Minibinder design against a mycobacterial TetR-like protein

The target was a TetR-like C-terminal domain-containing protein from Mycobacteriaceae.

Target sequence, possibly a single domain of the protein: MVDSVVAGAAHLADRTDTGTLYDDVTAWATDLFEYFLKPSGWTAVRITVDAVAGIATLDGIRARVTEPLIETSTAIFQRALRRGEISTEAASLDVAECLFGSVMMHVMNLAPASHHDAKLNAHQHVRPFIDIVLTGIGARIPGADPD

Starting binder sequence: SDDAEELDALLQMIAVLDDLFTKNGQGAGLTPDEVLKVLEDNGVGDIASRLSKDDIENLIDYVQKNADDADSVFRMIVKFLVENHPELFGLPPN

Structure prediction before any mutation:
Amino acid sequence: MVDSVVAGAAHLADRTDTGTLYDDVTAWATDLFEYFLKPSGWTAVRITVDAVAGIATLDGIRARVTEPLIETSTAIFQRALRRGEISTEAASLDVAECLFGSVMMHVMNLAPASHHDAKLNAHQHVRPFIDIVLTGIGARIPGADPD
Amino acid sequence: SDDAEELDALLQMIAVLDDLFTKNGQGAGLTPDEVLKVLEDNGVGDIASRLSKDDIENLIDYVQKNADDADSVFRMIVKFLVENHPELFGLPPN
């Protein structure tokens, strides 16, 4: 059963409520990565880019694609704030945008022949970006030894 | 949930149409029946049934007529669908 970030907002919310910020963001970014490897997800990327290029009616489509992602990211950070893992949720949008852009660029850089293996190893593909971004906002990375 | 599933199906249909038209001379020689068959074979038959054969013929004609423009086949398909079937995107009528 293939999940879709756009199609399964309720499933995304369940999969990204794991008890820690790190694991929640990891699930969020993993789902995003897997979505972009699907034809429907990549079509959403292409429409989003074209909306910026001035096809004004596509703004509504762009919003419908991105709204569940932003809502889920916001909820992840609100839970982390309530748990005391972070002192503010102000970075929520910045984190979501950094990961969205990084994952999108990463998919563009994957050879088509690598897409199947990438789906099987999605966590490995997204973890470097998550580690960079969460470190940048002062969040802890489980099992990491800060240098 | 139902709206998100419909949007996902629409996005997949656009991907299938883009591939099909790109591989077939921007629609040259395609018939509506061939297009509908490909859409059904790719699992988007339910949303494709919301397009008439006339709609598909008009899409084929639109892409071919605008082949001299700088627009890609992808962009032409999306523009046609938004202009003629905004309801598929959850948009108000034009």
């Amino acid at each position: 059963m293939v999940d879709s970030v756009v199609a399964g907002a309720a499933h995304l919310a369940d999969r990204t409520d794991t008890g820690t910020l790190y694991d929640d963001v990891t699930a969020w970014a993993t789902d995003l990565f897997e979505y972009f490897l699907k034809p429907s997800g990549w079509t959403a990327v292409r429409i989003t880019v074209d909306a910026v290029a001035g096809i004004a009616t596509l703004d509504g489509i762009r919003a419908r694609v991105t709204e569940p992602l932003i809502e889920t990211s916001t909820a992840i950070f609100q839970r982390a704030l309530r748990r005391g893992e972070i002192s503010t949720e102000a970075a929520s949008l910045d984190v979501a945008e950094c990961l969205f852009g990084s994952v999108m660029m990463h998919v563009m850089n994957l050879a088509p022949a690598s897409h199947h293996d990438a789906k099987l190893n999605a966590h490995q593909h997204v973890r470097p970006f998550i580690d960079i971004v969460l470190t940048g906002i002062g969040a802890r990375i489980p099992g990491a030894d800060p240098d | 949930s139902d709206d998100a599933e419909e949007l996902d199906a629409l996005l997949q249909m656009i991907a299938v149409l883009d591939d099909l038209f790109t591989k077939n001379g921007q629609g040259a020689g395609l018939t509506p029946d061939e297009v509908l068959k490909v859409l059904e074979d790719n699992g988007v038959g339910d949303i494709a049934s919301r397009l008439s054969k006339d709609d598909i013929e008009n899409l084929i004609d639109y892409v071919q007529k605008n082949a001299d423009d700088a627009d890609s086949v992808f962009r032409m398909i999306v523009k046609f669908l938004v202009e003629n079937h905004p309801e598929l995107f959850g948009l108000p009528p034009n």

All structures and all gains or losses in binding described here were computed, and none was checked by experiment.

Round 1 made the replacement D8E in helix 1 of the starting binder, and predicted binding was stronger. D8 had hydrogen-bonded to target S4 and S40 and rested against A7. Glutamate kept those contacts and added a hydrogen bond to Y35 and a salt bridge to K38, probably because its extra methylene carried the charge within reach of both. Binder L11 lost a backbone hydrogen bond to target T43. This design became the parent, the basis for further edits and comparisons.

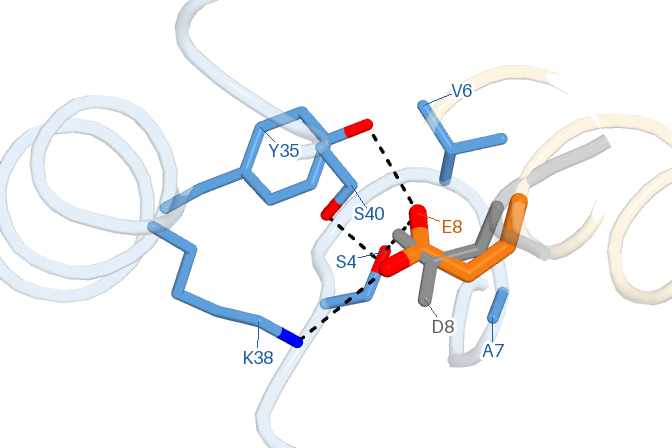
D8E near target S4, Y35, K38 and S40, with the old side chain in gray, the new one in orange and target residues in blue. The close-ups each come from a single predicted structure, whose polar contacts are dashed; some don't hold up in repeat predictions, and the text doesn't count them.

Round 2 tried Q12E/S72Q, which was computed to be unfavorable. In helix 1, Q12 had only grazed target P39 and S40, and glutamate grazed S40 alone. Position 72, in helix 5, made no lasting contact either way. Binder L11 regained its bond to target T43, while binder L7 and R75 lost packing against target I61 and D50, respectively. The edited positions offered little explanation, and the parent was kept.

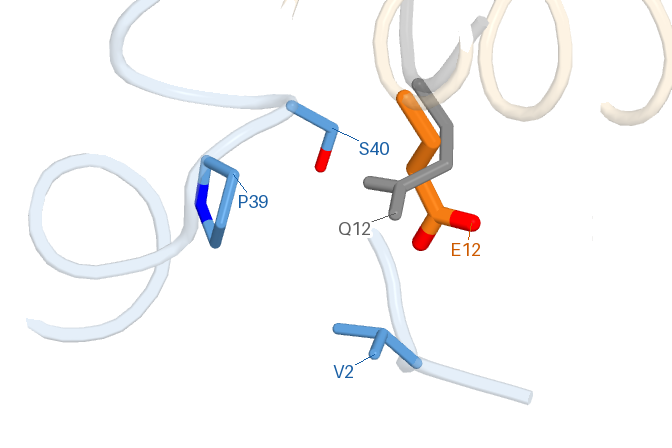
Q12E beside target V2, P39 and S40.

In round 3, A4L/D18S/F89Y was inferior by the score and was dropped. Leucine at binder position 4 met target A10 and P68 instead of V6 and A7. The loop residue Y89 kept the contact with target I61 and gained a backbone hydrogen bond to R64, while binder L7 lost I61. Serine at helix 1 position 18, short and uncharged, gave up the salt bridge to target R46. That was a plausible cost, though it was never tested alone.

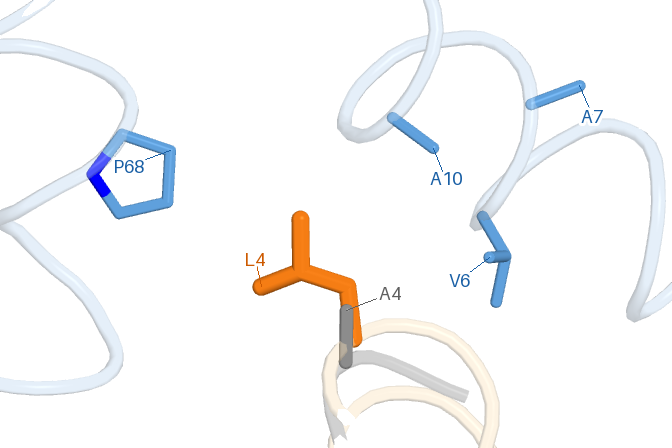
A4L among target V6, A7, A10 and P68.

With L7V/F74P/V78T in round 4, predicted affinity fell sharply, and the parent stayed. The shorter valine at helix 1 position 7 still touched target V6 and R64 but missed I61. In helix 5, F74 had covered target T43, R46 and I47, whereas proline reached only R46. T78 kept the contact with target L58, and binder R75 lost its salt bridge to target D50. Reduced nonpolar coverage and a proline within a helix could both have contributed.

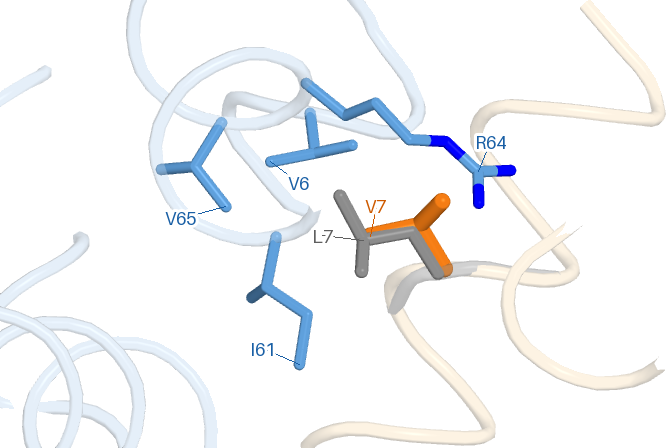
L7V facing target V6, I61, R64 and V65.

Round 5 tested L7F alone and left predicted binding essentially unchanged. The ring kept leucine's contacts with target V6, I61 and R64 and extended to V65, while binder E8 gained packing against target Y35. This largely nonpolar patch apparently had room for either side chain. The replacement was not adopted in this round.

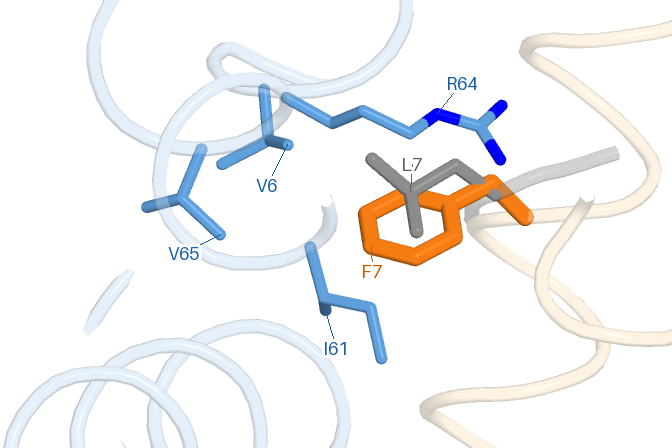
L7F with target V6, I61, R64 and V65.

A4S/L11V, in round 6, was computed to be strongly unfavorable and was discarded. In the parent's helix 1, A4 had lain against target V6 and A7, and L11 against S40, T43 and A44. The variant could not be placed reliably on the target, so its contacts were unknown. Valine is shorter than leucine, and both new residues favor helices less than the old ones, but these remained only possible causes.

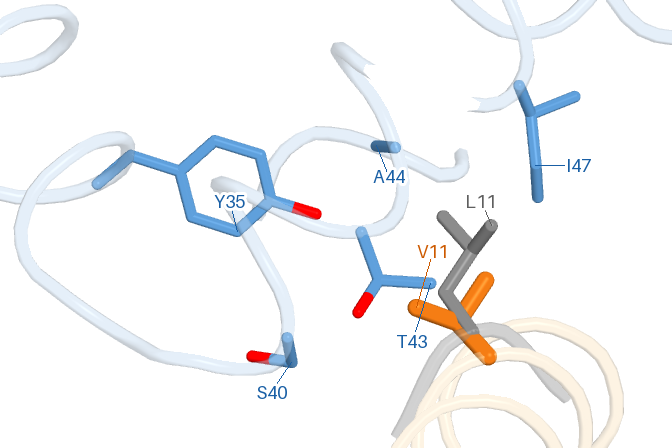
L11V near target S40, T43, A44 and I47.

Round 7 combined L7F/F74L/K79I, and predicted affinity rose. F7 again reached target V65. In helix 5, L74 kept target T43 and R46 but released I47, and I79 settled against T57, where lysine had merely brushed I55. Binder D3 gained a salt bridge to target R64, binder D71 a backbone hydrogen bond to target R46, and binder E8 packing against target Y35. Binder L11 and R75 lost some packing. Since L7F alone had been neutral, the gain probably involved the helix 5 replacements, separately or in combination. All three entered the new parent.

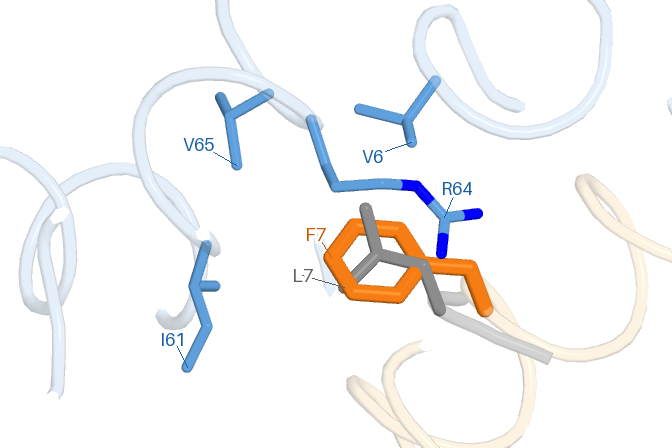
L7F, one of three replacements, against target V6, I61, R64 and V65.

Round 8 introduced Q26K, which made no appreciable difference by the score and was not kept. Neither residue at this binder loop position held a contact with the target. The backbone bond from binder D71 to target R46 disappeared, suggesting that it mattered little.

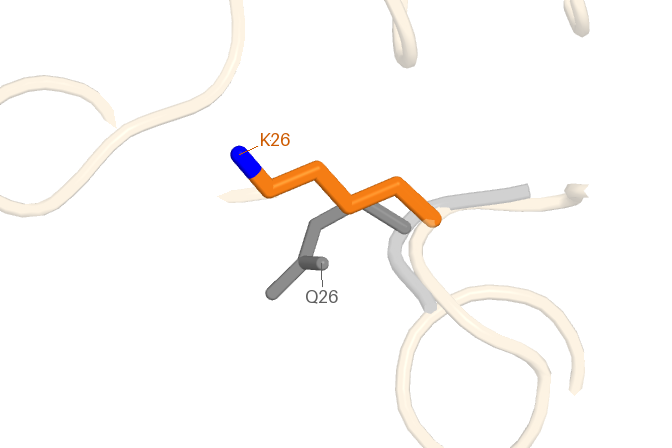
Q26K, with no target residue close enough to be drawn.

For F7L/V78A in round 9, predicted binding was again about level, and the parent remained. L7 lost target I61 and V65, and A78 kept I47 but lost L58. Binder D3 also lost its salt bridge, and binder R75 its contact with target I55. New packing may have compensated, with binder R75, I79 and L91 meeting target D50, L58 and G60, respectively.

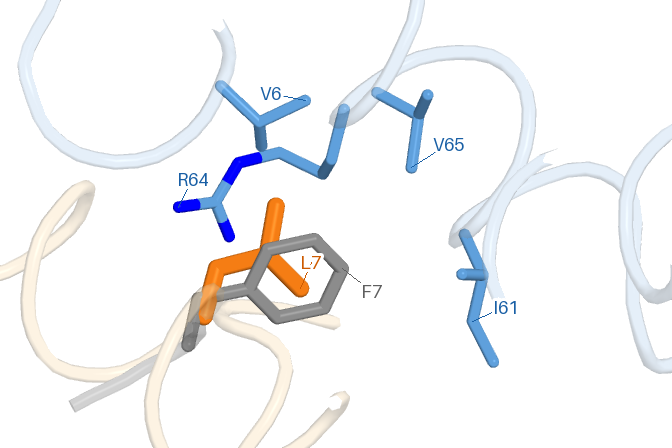
F7L beside target V6, I61, R64 and V65.

The round 10 pair, A70D/L74P, was expected to hurt and was set aside. Helix 5 position 70 stayed clear of the target, while proline at 74 kept target R46 but lost T43. Binder D71 lost its backbone bond, although binder S72 gained a hydrogen bond to target D50 and binder R75 reached target L58. As in round 4, proline may have disturbed the helix as well as covering less surface.

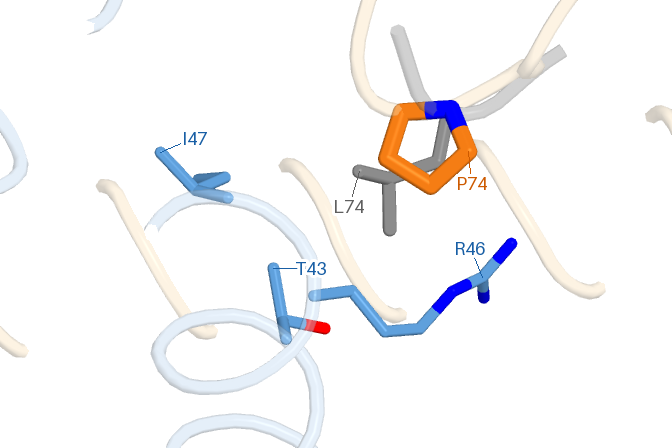
L74P near target T43, R46 and I47.

Round 11 brought F7L/I79L/G90Y, and predicted binding was much weaker. L7 lost target V6 and V65, and L79 left T57 and only skimmed I55. Tyrosine at loop position 90 leaned on target R64, whose salt bridge with binder D3 vanished. Binder D71 and R75 also lost contacts. Because F7L had been tolerated in round 9, suspicion fell more on the altered branching at 79 or the loss of a flexible glycine at 90. None was carried forward.

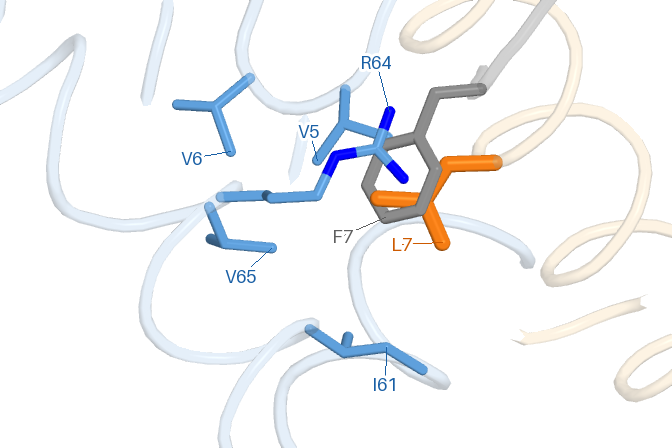
F7L alongside target V5, V6, I61, R64 and V65.

In round 12, E8R was far inferior by the score and was rejected. Glutamate's hydrogen bonds to target S4, Y35 and S40 and its salt bridge to K38 all disappeared, leaving arginine in glancing contact with Y35 and S40. Binder D71 lost its backbone bond too. A positive charge near target K38 was probably repelled, consistent with the preference for a long acidic side chain in round 1.

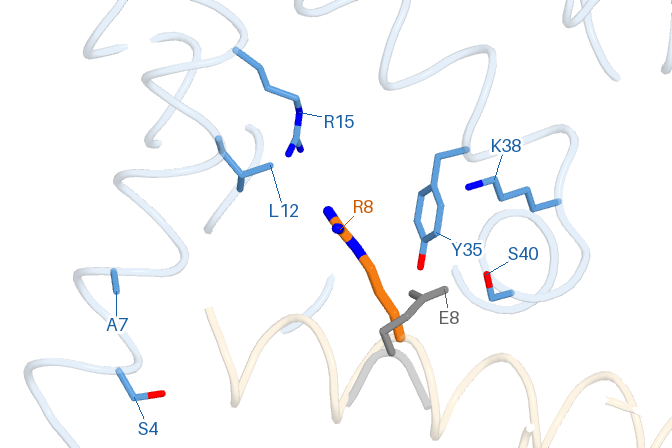
E8R surrounded by target S4, A7, Y35, K38 and S40.

L74A, the sole replacement in round 13, lowered predicted affinity and was not retained. Leucine had lain across target T43 and R46, but alanine scarcely reached R46. Since alanine suits helices well, the result pointed to a need for nonpolar bulk here, which proline had also supplied poorly.

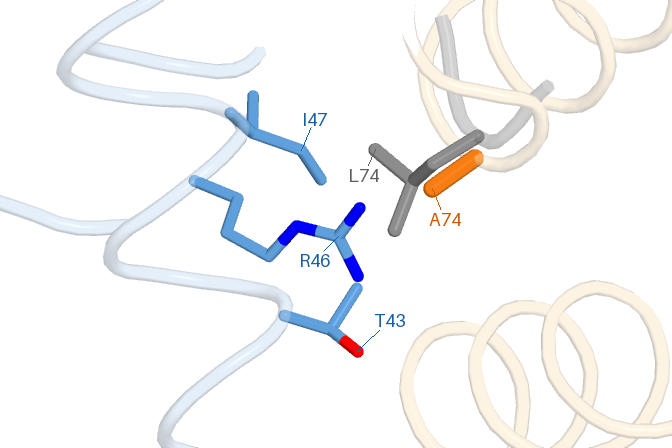
L74A opposite target T43, R46 and I47.

Round 14 applied D3W/A4S/F7Y to helix 1, a set expected to hurt considerably. W3 rested against target R64 without the salt bridge, and S4 lost touch with target A7. Y7 kept only R64, giving up V6, I61 and V65, perhaps because its hydroxyl suited that nonpolar patch poorly. Binder E8 lost its hydrogen bond to target S4, and binder D71 its bond to target R46. The effects could not be separated, and the parent was kept.

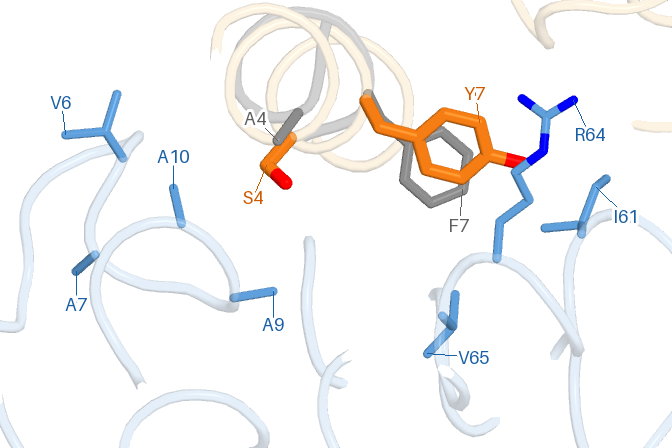
F7Y and A4S near target V6, A7, I61, R64 and V65.

Round 15 paired L10S/V82A, which was computed to be favorable and became the parent. Helix 1 position 10 had no persistent target contact before or after. In helix 5, V82 had pressed against target T57 and I61, which alanine touched only lightly. Binder L91 gained target G60, and binder R75 lost target I55. The contacts did not explain the improvement, and neither replacement could be credited individually.

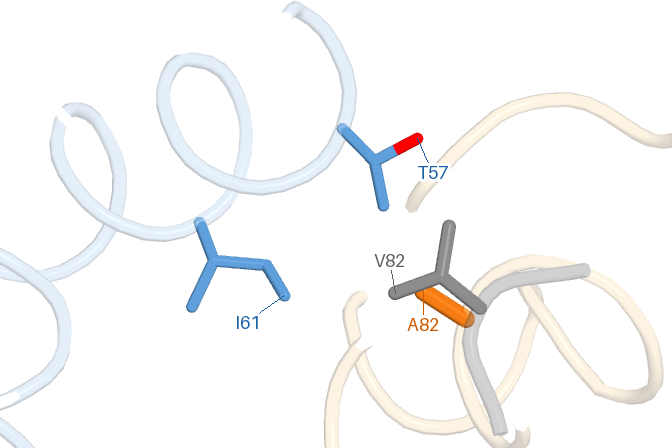
V82A beside target T57 and I61.

The round 15 design was the best overall, far superior to the start by the score, and its interface was predicted with confidence. It carried L7F/D8E/L10S/F74L/K79I/V82A.

Final binder sequence: SDDAEEFEASLQMIAVLDDLFTKNGQGAGLTPDEVLKVLEDNGVGDIASRLSKDDIENLIDYVQKNADDADSVLRMIVIFLAENHPELFGLPPN

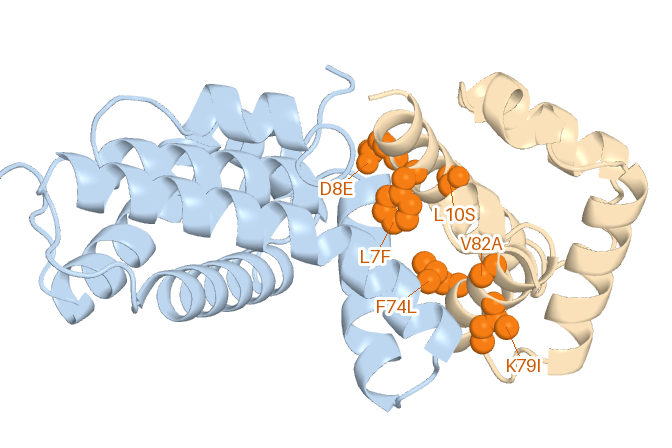
The final complex, with the target in pale blue, the binder in pale orange and side chains that differ from the start as orange spheres.

Taken together, the predictions favored an interface carried by binder helices 1 and 5, with the loop residues F89 and L91 against target I61 and G60. The clearest preferences were glutamate at binder position 8, engaging target S4, Y35, K38 and S40, and a sizable nonpolar residue such as leucine at 74, against target R46. Position 7 accepted phenylalanine or leucine near target V6, I61 and R64. Binder A4, L11, I14, A15 and V78 supplied further packing, and salt bridges joined binder D3, D18 and R75 to target R64, R46 and D50, respectively, though none of these was tested singly. I79 arrived with an improvement but had no clear contact in the final model.

The predictions argued most directly against arginine at binder position 8 and alanine at 74. Proline at 74 and serine at 4 each appeared in two unfavorable combinations and merited caution, as did valine or tyrosine at 7, valine at 11, serine at 18 and tyrosine at 90, each seen in only one.